# Fitting a minibinder to a DUF2314 domain

A tryptophan sits on a strand of this target, a DUF2314 domain-containing protein from Verrucomicrobiota, in a site rich in aromatic and aliphatic side chains. The binder has 68 residues, forming three helices and a long tail.

Target sequence: MSEEKIKAEDEIQVMAIKKDDPSFLEGKAEAHRTIQTFLDIHAEHKENLGVYFAIKMDATDSDGTRHFLWYTFEKEENGKLFAYHYNIPEDLKDFEKIEVDFDKISDWMINDHGYLIGGWSVRLQREKIPESERAEFDESAGIRVYRENNF

Starting binder: MDKEKEELLKILKLLLKKYANKKQLSDEEINEIFKALEKMPEDELKKFLRSLGMFDFNNSPFFIDIDN

The predicted pose of the binder on its target:
């Protein structure tokens, strides 16, 4: 990929990962196995000002193009999970709560004052970019420490 | 506080946590921002919310899972 394709700031630079990538599938399996830990930490720390909670889901659009998007987690209520879209749309009428579909979850993360918990897909993406770009990646994500995921 | 303002504040508090971690704000700084938001009229809260979205556009590390 050319460096000059990135300088147009109105285009998002994306990394394509095949749907059968073994590391991606392993991370998805770990996120599913450990989702209760995410919920338990949320129930204990949801009022903590510096602890951010997010879930990544498959958001395949109508033309079949797959997107894996982060959603800001809101709550568990009556056995259901709710979240908001990560990016706030320019038109606030599109800003809405969605119900999380367990079958579409591909990751979860908790950012505790810059300490990343979970985030298997974030770690995978970081491993696939050049080492010289990783400091900027960490800063853009607000991550200072990648905690070991040994739940 | 009316229902629409309460919901807007809830959303802003959730999103501000992400922004605060990105900017490495202390808990005290975050709390000051929350207190200021609670005092704002709804139309000013909407402007603040839009400004957060405009600056936080590009945080999706895996956008396409290409099968072809």
């Amino acid at each position: 990929m050319s460096e000059e394709k990135i300088k147009a700031e109105d285009e998002i630079q994306v990394m394509a990962i095949k749907k059968d990538d073994p590391s991606f599938l392993e991370g998805k399996a770990e996120a599913h196995r450990t989702i209760q830990t995410f919920l338990d930490i949320h129930a204990e720390h949801k009022e903590n000002l510096g602890v951010y909670f997010a879930i990544k889901m498959d958001a395949t659009d109508s033309d079949g193009t797959r997107h894996f998007l982060w959603y800001t987690f809101e709550k568990e209520e009556n056995g259901k999970l709710f979240a908001y879209h990560y990016n706030i749309p320019e038109d606030l009428k599109d800003f809405e709560k969605i119900e999380v579909d367990f079958d579409k979850i591909s990751d979860w993360m908790i950012n505790d004052h810059g300490y990343l918990i979970g985030g298997w897909s974030v770690r995978l993406q970081r491993e696939k970019i050049p080492e010289s770009e990783r400091a900027e990646f960490d800063e853009s994500a607000g991550i200072r420490v990648y905690r070991e995921n040994n739940f | 506080m009316d229902k629409e303002k309460e919901e807007l504040l809830k959303i802003l508090k959730l999103l501000l946590k992400k922004y605060a971690n990105k900017k490495q704000l202390s808990d005290e700084e975050i709390n000051e921002i929350f207190k200021a938001l609670e005092k704002m009229p709804e139309d000013e809260l909407k402007k603040f919310l839009r400004s957060l979205g405009m600056f936080d556009f590009n945080n999706s590390p895996f956008f396409i899972d290409i099968d072809n």

Every structure and binding outcome here comes from computation, not experiment. Each trial alters the best design so far, called the baseline, and is compared with it. Changes are always to the binder, and the residues it contacts are the target's.

## p.Leu15Gln + p.Lys18Leu + p.Ile66Gln

In the first helix, Leu15 rests on target Ile88, while Lys18 lies against Tyr52 and hydrogen-bonds to Tyr86. In the tail, Ile66 grazes target Ala16. Which way do these changes move predicted binding?

Upward, and this becomes the baseline. The binder shifts: Gln15 hydrogen-bonds to target Thr72, Leu18 keeps Tyr52, and Gln66 brushes Ile17 and Phe68. Binder Phe57 also reaches target Trp70. A better-seated tail may contribute, but no change can be credited alone.

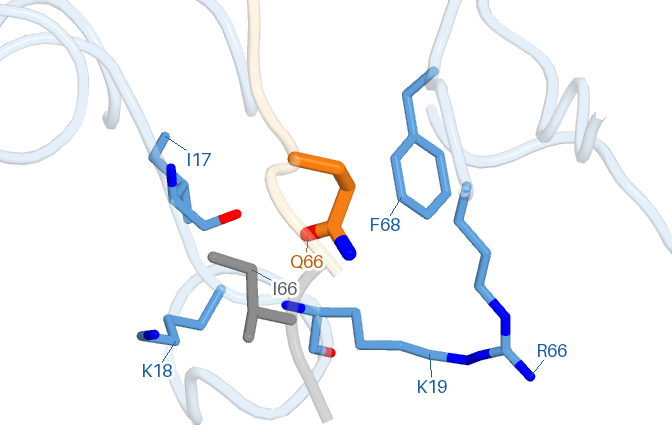
p.Ile66Gln near target Ile17, Lys18 and Phe68, with the old binder laid onto the new pose; close-ups show old side chains gray, new ones orange and target residues blue. Each close-up shows one of several predicted models, with close polar atoms joined by dashes; the discussion ignores those that don't recur across predictions.

## p.Ile30Ala

Ile30, in the second helix, leans on target Leu49. Does alanine help or hurt the modelled interaction?

It helps, and is carried forward. Ala30 still touches that leucine, and binder Arg50 gains a hydrogen bond to the backbone of target Glu90, though Lys17 loses one to Asn48. A methyl group perhaps gives enough contact while letting the helices settle.

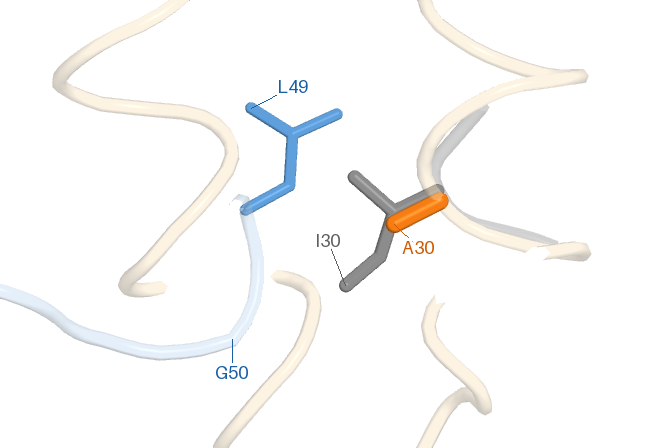
p.Ile30Ala beside target Leu49 and Gly50.

## p.Glu7Pro + p.Ile11Val + p.Asn21Glu + p.Gly53Lys

Along the first helix, Glu7 hydrogen-bonds to target Tyr84, Ile11 meets Tyr84 and Phe95, and Asn21 hydrogen-bonds to Asn111. Gly53, in the third helix, skims target Ile88. Any predicted binding penalty?

Yes, a large one, and the baseline stands. The binder cannot be placed reliably, so there are no new contacts to read. Proline may disrupt the helix, and glutamate lacks asparagine's hydrogen-bond donor, but the cause is unresolved.

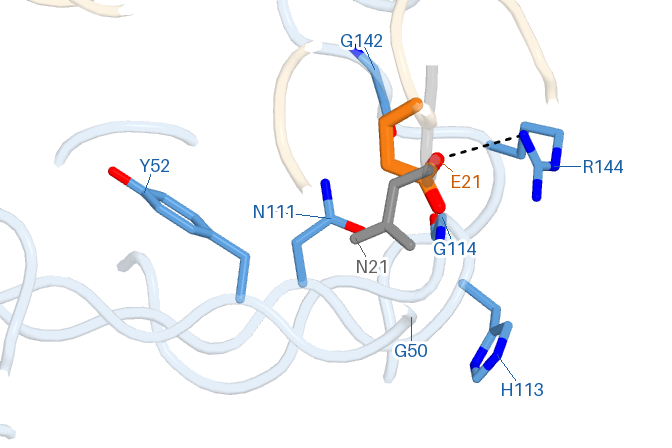
p.Asn21Glu with target Gly50, Tyr52 and Asn111.

## p.Phe34Leu + p.Phe63His + p.Gln66Leu

Phe34, in the second helix, grazes target Leu49. In the tail, Phe63 sits against target Phe137 and Ala141, and Gln66 loosely meets Ile17 and its neighbours. What is the computed verdict?

Neutral, so nothing is kept. Leu34 settles on target Leu49 and Leu66 on Ile17 and Phe24, while His63 only brushes Phe68 and Gln125. Hydrophobic gains and losses may cancel.

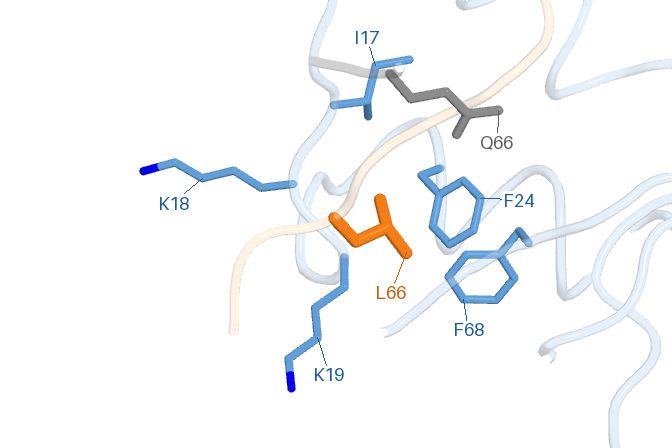
p.Gln66Leu near target Ile17, Phe24 and Phe68, with the old binder laid onto the new pose.

## p.Gln24Gly + p.Asp65Gly + p.Asp67Ser + p.Asn68Gln

Gln24, in a loop, touches target Arg144. At the tail's end, Asp65 has no lasting partner, Asp67 skims target Ile17 and Lys18, and Asn68 rests on that lysine. In what direction, if any, does predicted binding move?

It stays about level, and the baseline remains. Gly24 retreats from target Arg144, Gly65 remains free, Ser67 makes glancing contacts, and Gln68 pairs backbones with target Lys19. These side chains seem to contribute little in this pose.

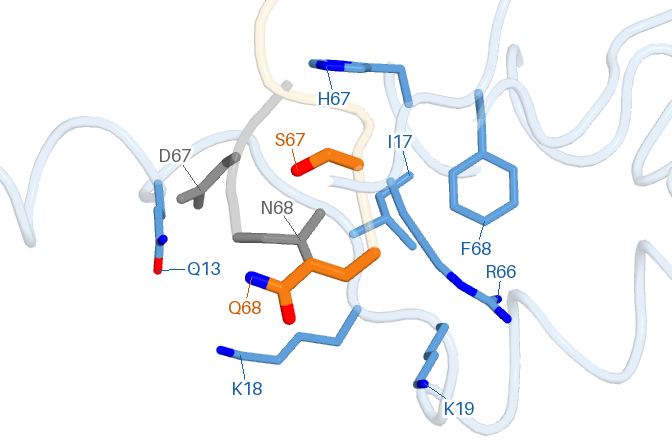
p.Asn68Gln + p.Asp67Ser near target Ile17, Lys18 and Lys19, with the old binder laid onto the new pose.

## p.Glu7Lys + p.Lys22Leu + p.Phe55Ser + p.Asn59Glu

Glu7 hydrogen-bonds to target Tyr84, and Lys22, late in the first helix, grazes Glu139, Ser140 and Gly142. In the tail, Phe55 brushes target Ser140 and Asn59 brushes Asn87. Would these changes be expected to help or hurt?

Help, giving a new baseline. Leu22 lies against target Ala141, Glu59 skims Tyr86, and Lys7 and Ser55 find no regular partner. The pose shifts, and binder Asn21 and Asn58 gain hydrogen bonds to target Gly50 and Asn87. Leucine plausibly suits the nonpolar alanine, though the rearrangement may matter as much.

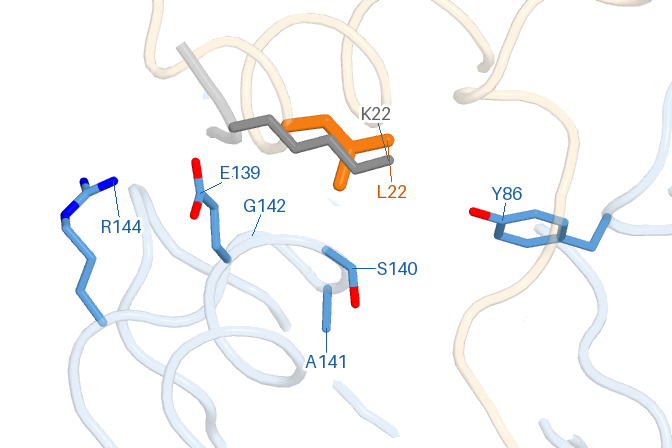
p.Lys22Leu beside target Ser140, Ala141 and Gly142.

## p.Pro61Ile

In the tail, Pro61 nestles against target Ser140 and Ala141, and its backbone hydrogen-bonds to Gln125. Does isoleucine carry a predicted penalty?

Yes, and it is dropped. Ile61 keeps only target Ala141, and neighbouring binder Phe62 loses Val122 and Phe137. Proline's rigid ring probably holds the tail in a shape that presents that phenylalanine.

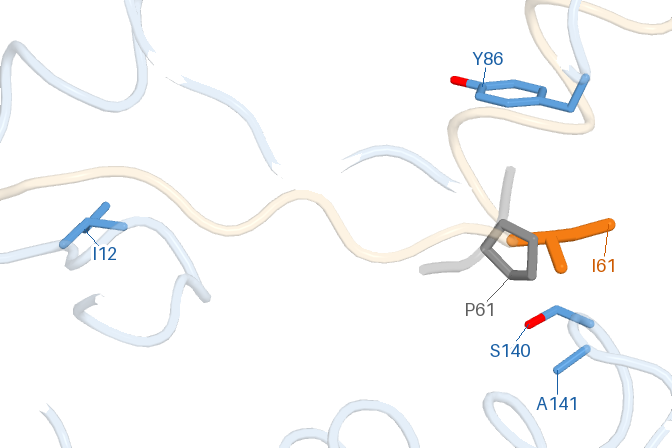
p.Pro61Ile beside target Ser140 and Ala141.

## p.Asn21Tyr + p.Lys46Ile + p.Phe57Val + p.Phe63Asn

Asn21 hydrogen-bonds to the backbone of target Gly50, and Lys46, in the third helix, lies on Leu92. The backbones of Phe57 and Phe63 bond to target Tyr86 and Gln125, with Phe63 also touching Met15. How does the prediction judge this set?

Strongly detrimental, so the baseline holds. Tyr21 spreads across target Tyr52, Met109 and Ala141, Ile46 and Val57 keep their partners, and Asn63 moves to Leu69. Binder Pro61 loses target Gln125 and Ser140. The bulky tyrosine may crowd the tail, or Asn63 may fail to hold it.

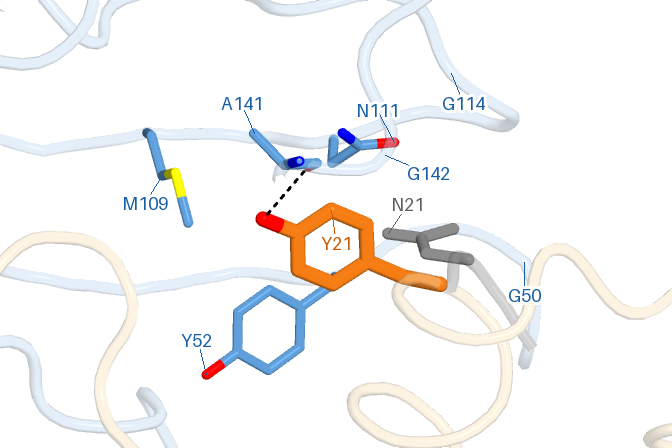
p.Asn21Tyr among target Tyr52, Met109, Asn111 and Ala141.

## p.Ile11Tyr + p.Asn58Gln + p.Phe62Ile

Ile11 meets target Tyr84 and Phe95, and Asn58 hydrogen-bonds to Asn87 and Ile88. Phe62 fills a pocket of target Trp70, Met109, Val122, Phe137 and Ala141. Where does modelled binding go?

Essentially nowhere, and the baseline is unchanged. Tyr11 adds target Ile88, and Gln58 bonds to the backbones of Tyr86 and Ile88. Ile62 occupies most of the pocket, with its backbone bonded to target Trp70. Each replacement apparently preserves enough of the old chemistry.

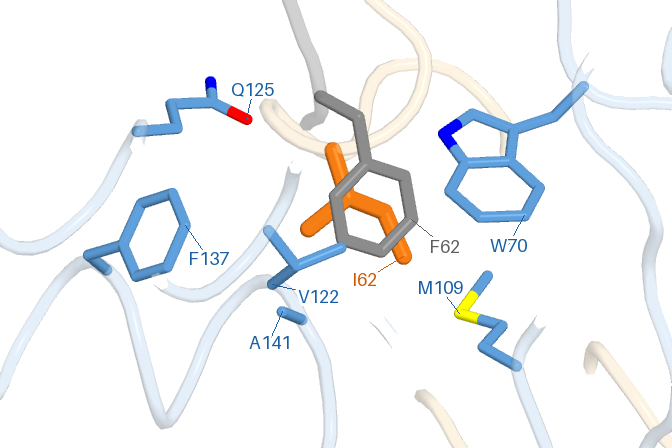
p.Phe62Ile among target Trp70, Met109, Val122 and Phe137.

## p.Ala30Ile + p.Phe63Leu + p.Asp65Gly

Ala30 touches target Leu49, and Phe63 holds Met15 and Gln125. Asp65 now forms a salt bridge with target Lys56 and pairs backbones with Phe68. Help or hurt, by the prediction?

Hurt, and none is kept. Ile30 still meets target Leu49, but Leu63 and Gly65 make only faint contacts. Removing the aspartate may cost more now that it has partners, and Ile30 undoes an earlier predicted gain.

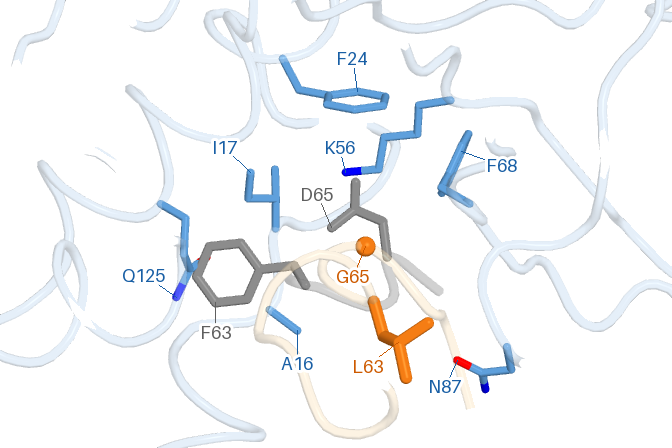
p.Asp65Gly + p.Phe63Leu near target Lys56, Phe68 and Gln125.

## p.Lys13Val + p.Leu18Ile + p.Leu49Ile + p.Phe62Gln

In the first helix, Lys13 forms a salt bridge with target Glu47, and Leu18 meets Tyr52 and Tyr86. Binder Leu49, in the third helix, covers target Ile88, Leu92 and Phe95, while Phe62 fills its pocket. Any cost to computed binding?

Yes, a heavy one, so the baseline stays. Val13 lacks the salt bridge, Ile18 keeps both tyrosines, and Ile49 loses target Phe95. Gln62 makes hydrogen bonds but loses target Phe137. A polar amide in a greasy pocket is a likely culprit, though it is not tested alone.

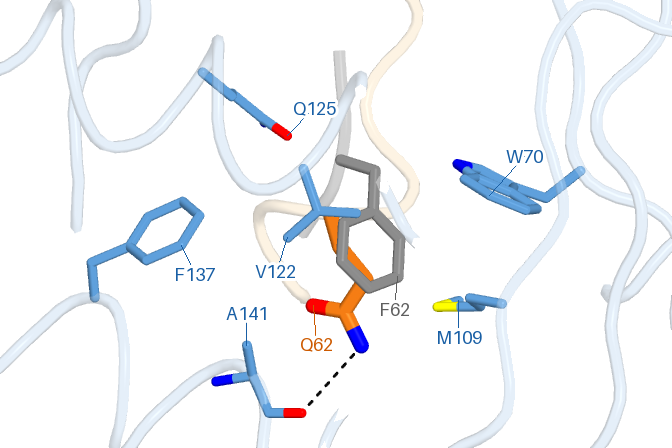
p.Phe62Gln among target Trp70, Met109, Phe137 and Ala141.

## p.Leu16Glu + p.Lys46Met + p.Gln66Met

Leu16, in the first helix, grazes target Leu49; Lys46 lies on Leu92 and Gln66 on His67. What verdict does the modelling return?

Severely detrimental, and the changes are discarded. No dependable placement emerges, and the modest old contacts do not explain why. Glu16 might disturb the binder's own helix packing.

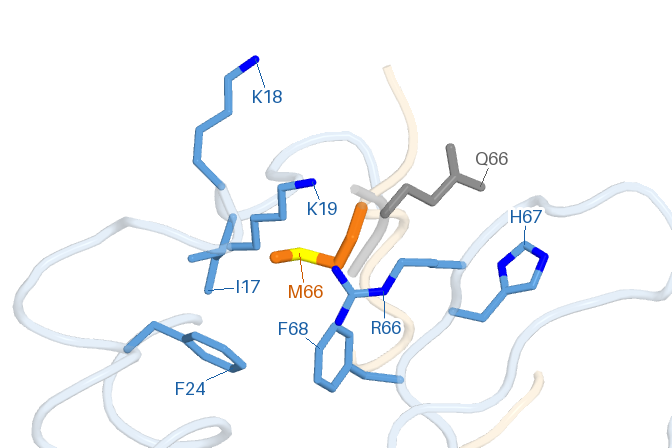
p.Gln66Met near target Arg66, His67 and Phe68.

## p.Lys10Thr + p.Lys13Phe + p.Phe63Ile

Lys10, in the first helix, has no consistent partner. Lys13 pairs with target Glu47 and touches Leu49, while Phe63 holds Met15 and Gln125. In which direction is binding predicted to move?

Upward, making this the baseline. Thr10 meets target Glu74, Phe13 lies across Glu47 and Leu49, and Ile63 fits against Ala16 and Ile17 while keeping its bond to Gln125. Binder Lys7 gains a salt bridge to target Glu96, and Lys17 gains backbone partners. Together these may outweigh the salt bridges lost at binder positions 13 and 65.

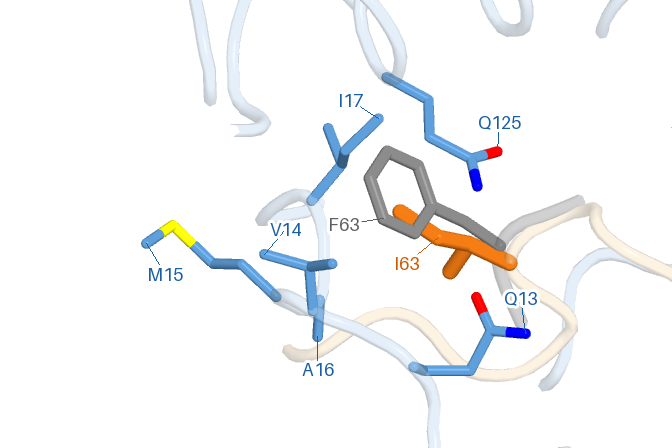
p.Phe63Ile beside target Ala16, Ile17 and Gln125.

## p.Arg50Leu

Arg50, in the third helix, rests on target Leu92. Does leucine help or hurt the predicted interaction?

Neither, really, so arginine stays. Leu50 touches the same target leucine, suggesting that this contact needs carbon atoms more than charge.

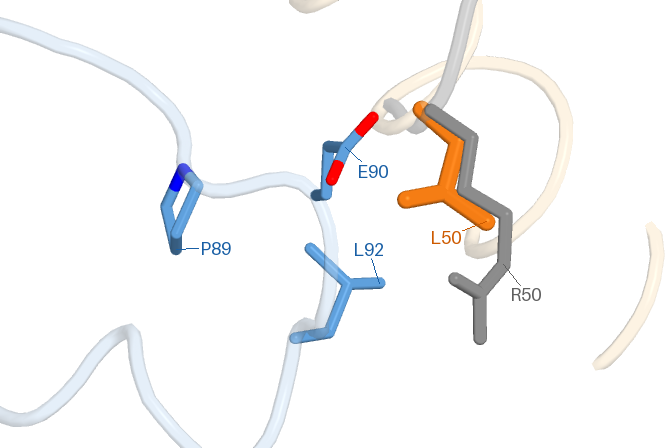
p.Arg50Leu near target Pro89, Glu90 and Leu92.

## p.Phe13Tyr

Phe13 lies across target Glu47 and Leu49. Is there a modelled penalty for adding a hydroxyl?

None, and no bonus either, so phenylalanine remains. Tyr13 keeps both contacts and hydrogen-bonds to the backbone of target Glu47. That bond may merely replace one to water.

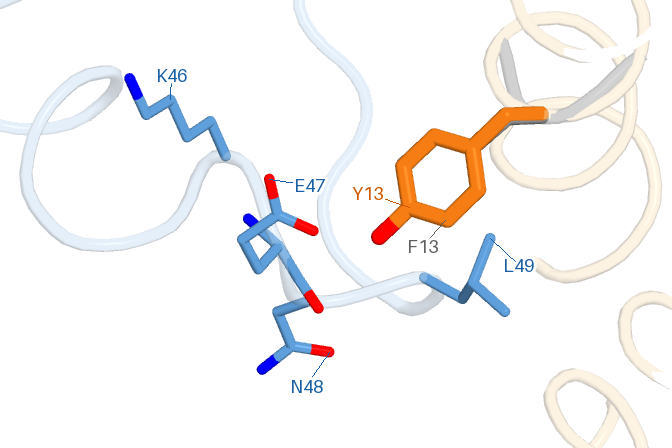
p.Phe13Tyr beside target Glu47 and Leu49.

## p.Glu6Lys + p.Ile11Leu + p.Ser60Asn

Glu6, early in the first helix, holds no target residue. Ile11 meets target Tyr84 and Phe95, and Ser60, in the tail, touches Tyr86. And the predicted verdict here?

Sharply detrimental, leaving the baseline in place. The binder adopts a different pose, with Lys6 on target Ile88, Leu11 out of contact, and Asn60 skimming Gln13 and Gln125. The contacts do not reveal which change drives the move.

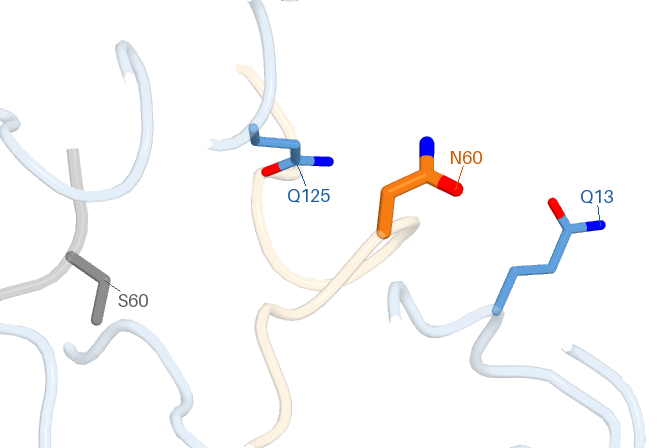
p.Ser60Asn near target Gln13 and Gln125, with the old binder laid onto the new pose.

## p.Ile11Leu + p.Arg50Leu + p.Pro61Ile

Ile11 meets target Tyr84 and Phe95, Arg50 rests on Leu92, and Pro61 engages Gln125, Ser140 and Ala141. Which way does computed binding go?

Downward, and the baseline stands. Leu11 keeps both aromatic partners, so leucine can fit there, and Leu50 moves to target Glu90. Ile61 only grazes target Trp70. Losing proline is the likeliest cause, since that alone lowered predicted binding earlier.

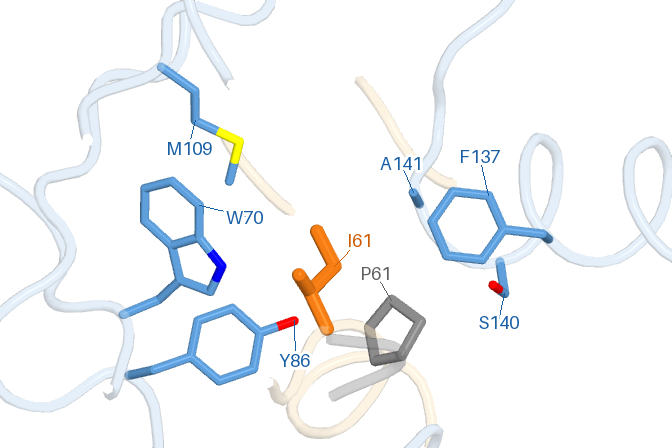
p.Pro61Ile near target Trp70, Ser140 and Ala141.

## The overall best design

The best design is the baseline produced by p.Lys10Thr + p.Lys13Phe + p.Phe63Ile. It also carries p.Leu15Gln + p.Lys18Leu + p.Ile66Gln, p.Ile30Ala, and p.Glu7Lys + p.Lys22Leu + p.Phe55Ser + p.Asn59Glu. It is predicted to bind far better than the start, with a confidently modelled interface.

Final binder: MDKEKEKLLTILFLQLKLYANLKQLSDEEANEIFKALEKMPEDELKKFLRSLGMSDFNESPFIIDQDN

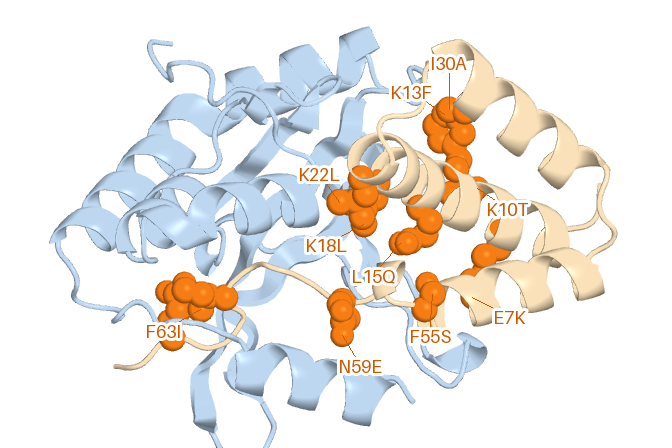
The final complex, with the target pale blue, the binder pale orange and side chains that differ from the start as orange spheres.

## What this target wants

The predictions favor a first helix that lays hydrophobic side chains on the target's aromatics: binder Ile11 and Leu14 on Tyr84, and Leu18 on Tyr52 and Tyr86. Binder Lys17 and Asn21 supply hydrogen-bond donors to the target backbone from Lys46 to Val51. Target Leu49 accepts either phenylalanine or tyrosine at binder position 13, with small alanine preferred at 30. Binder Leu49 covers target Ile88, Leu92 and Phe95, while position 50 takes arginine or leucine.

In the tail, they favor proline at 61, a sizeable hydrophobe at 62 for the target's Trp70 pocket, and isoleucine at 63 beside target Ala16 and Ile17.

The clearest things to avoid are isoleucine in place of Pro61 or Ala30, since those positions are tested alone. With less certainty, because other changes accompany them, the predictions also disfavor a polar residue at 62, a bulky or acidic one at 21, glutamate at 16, and proline within the first helix.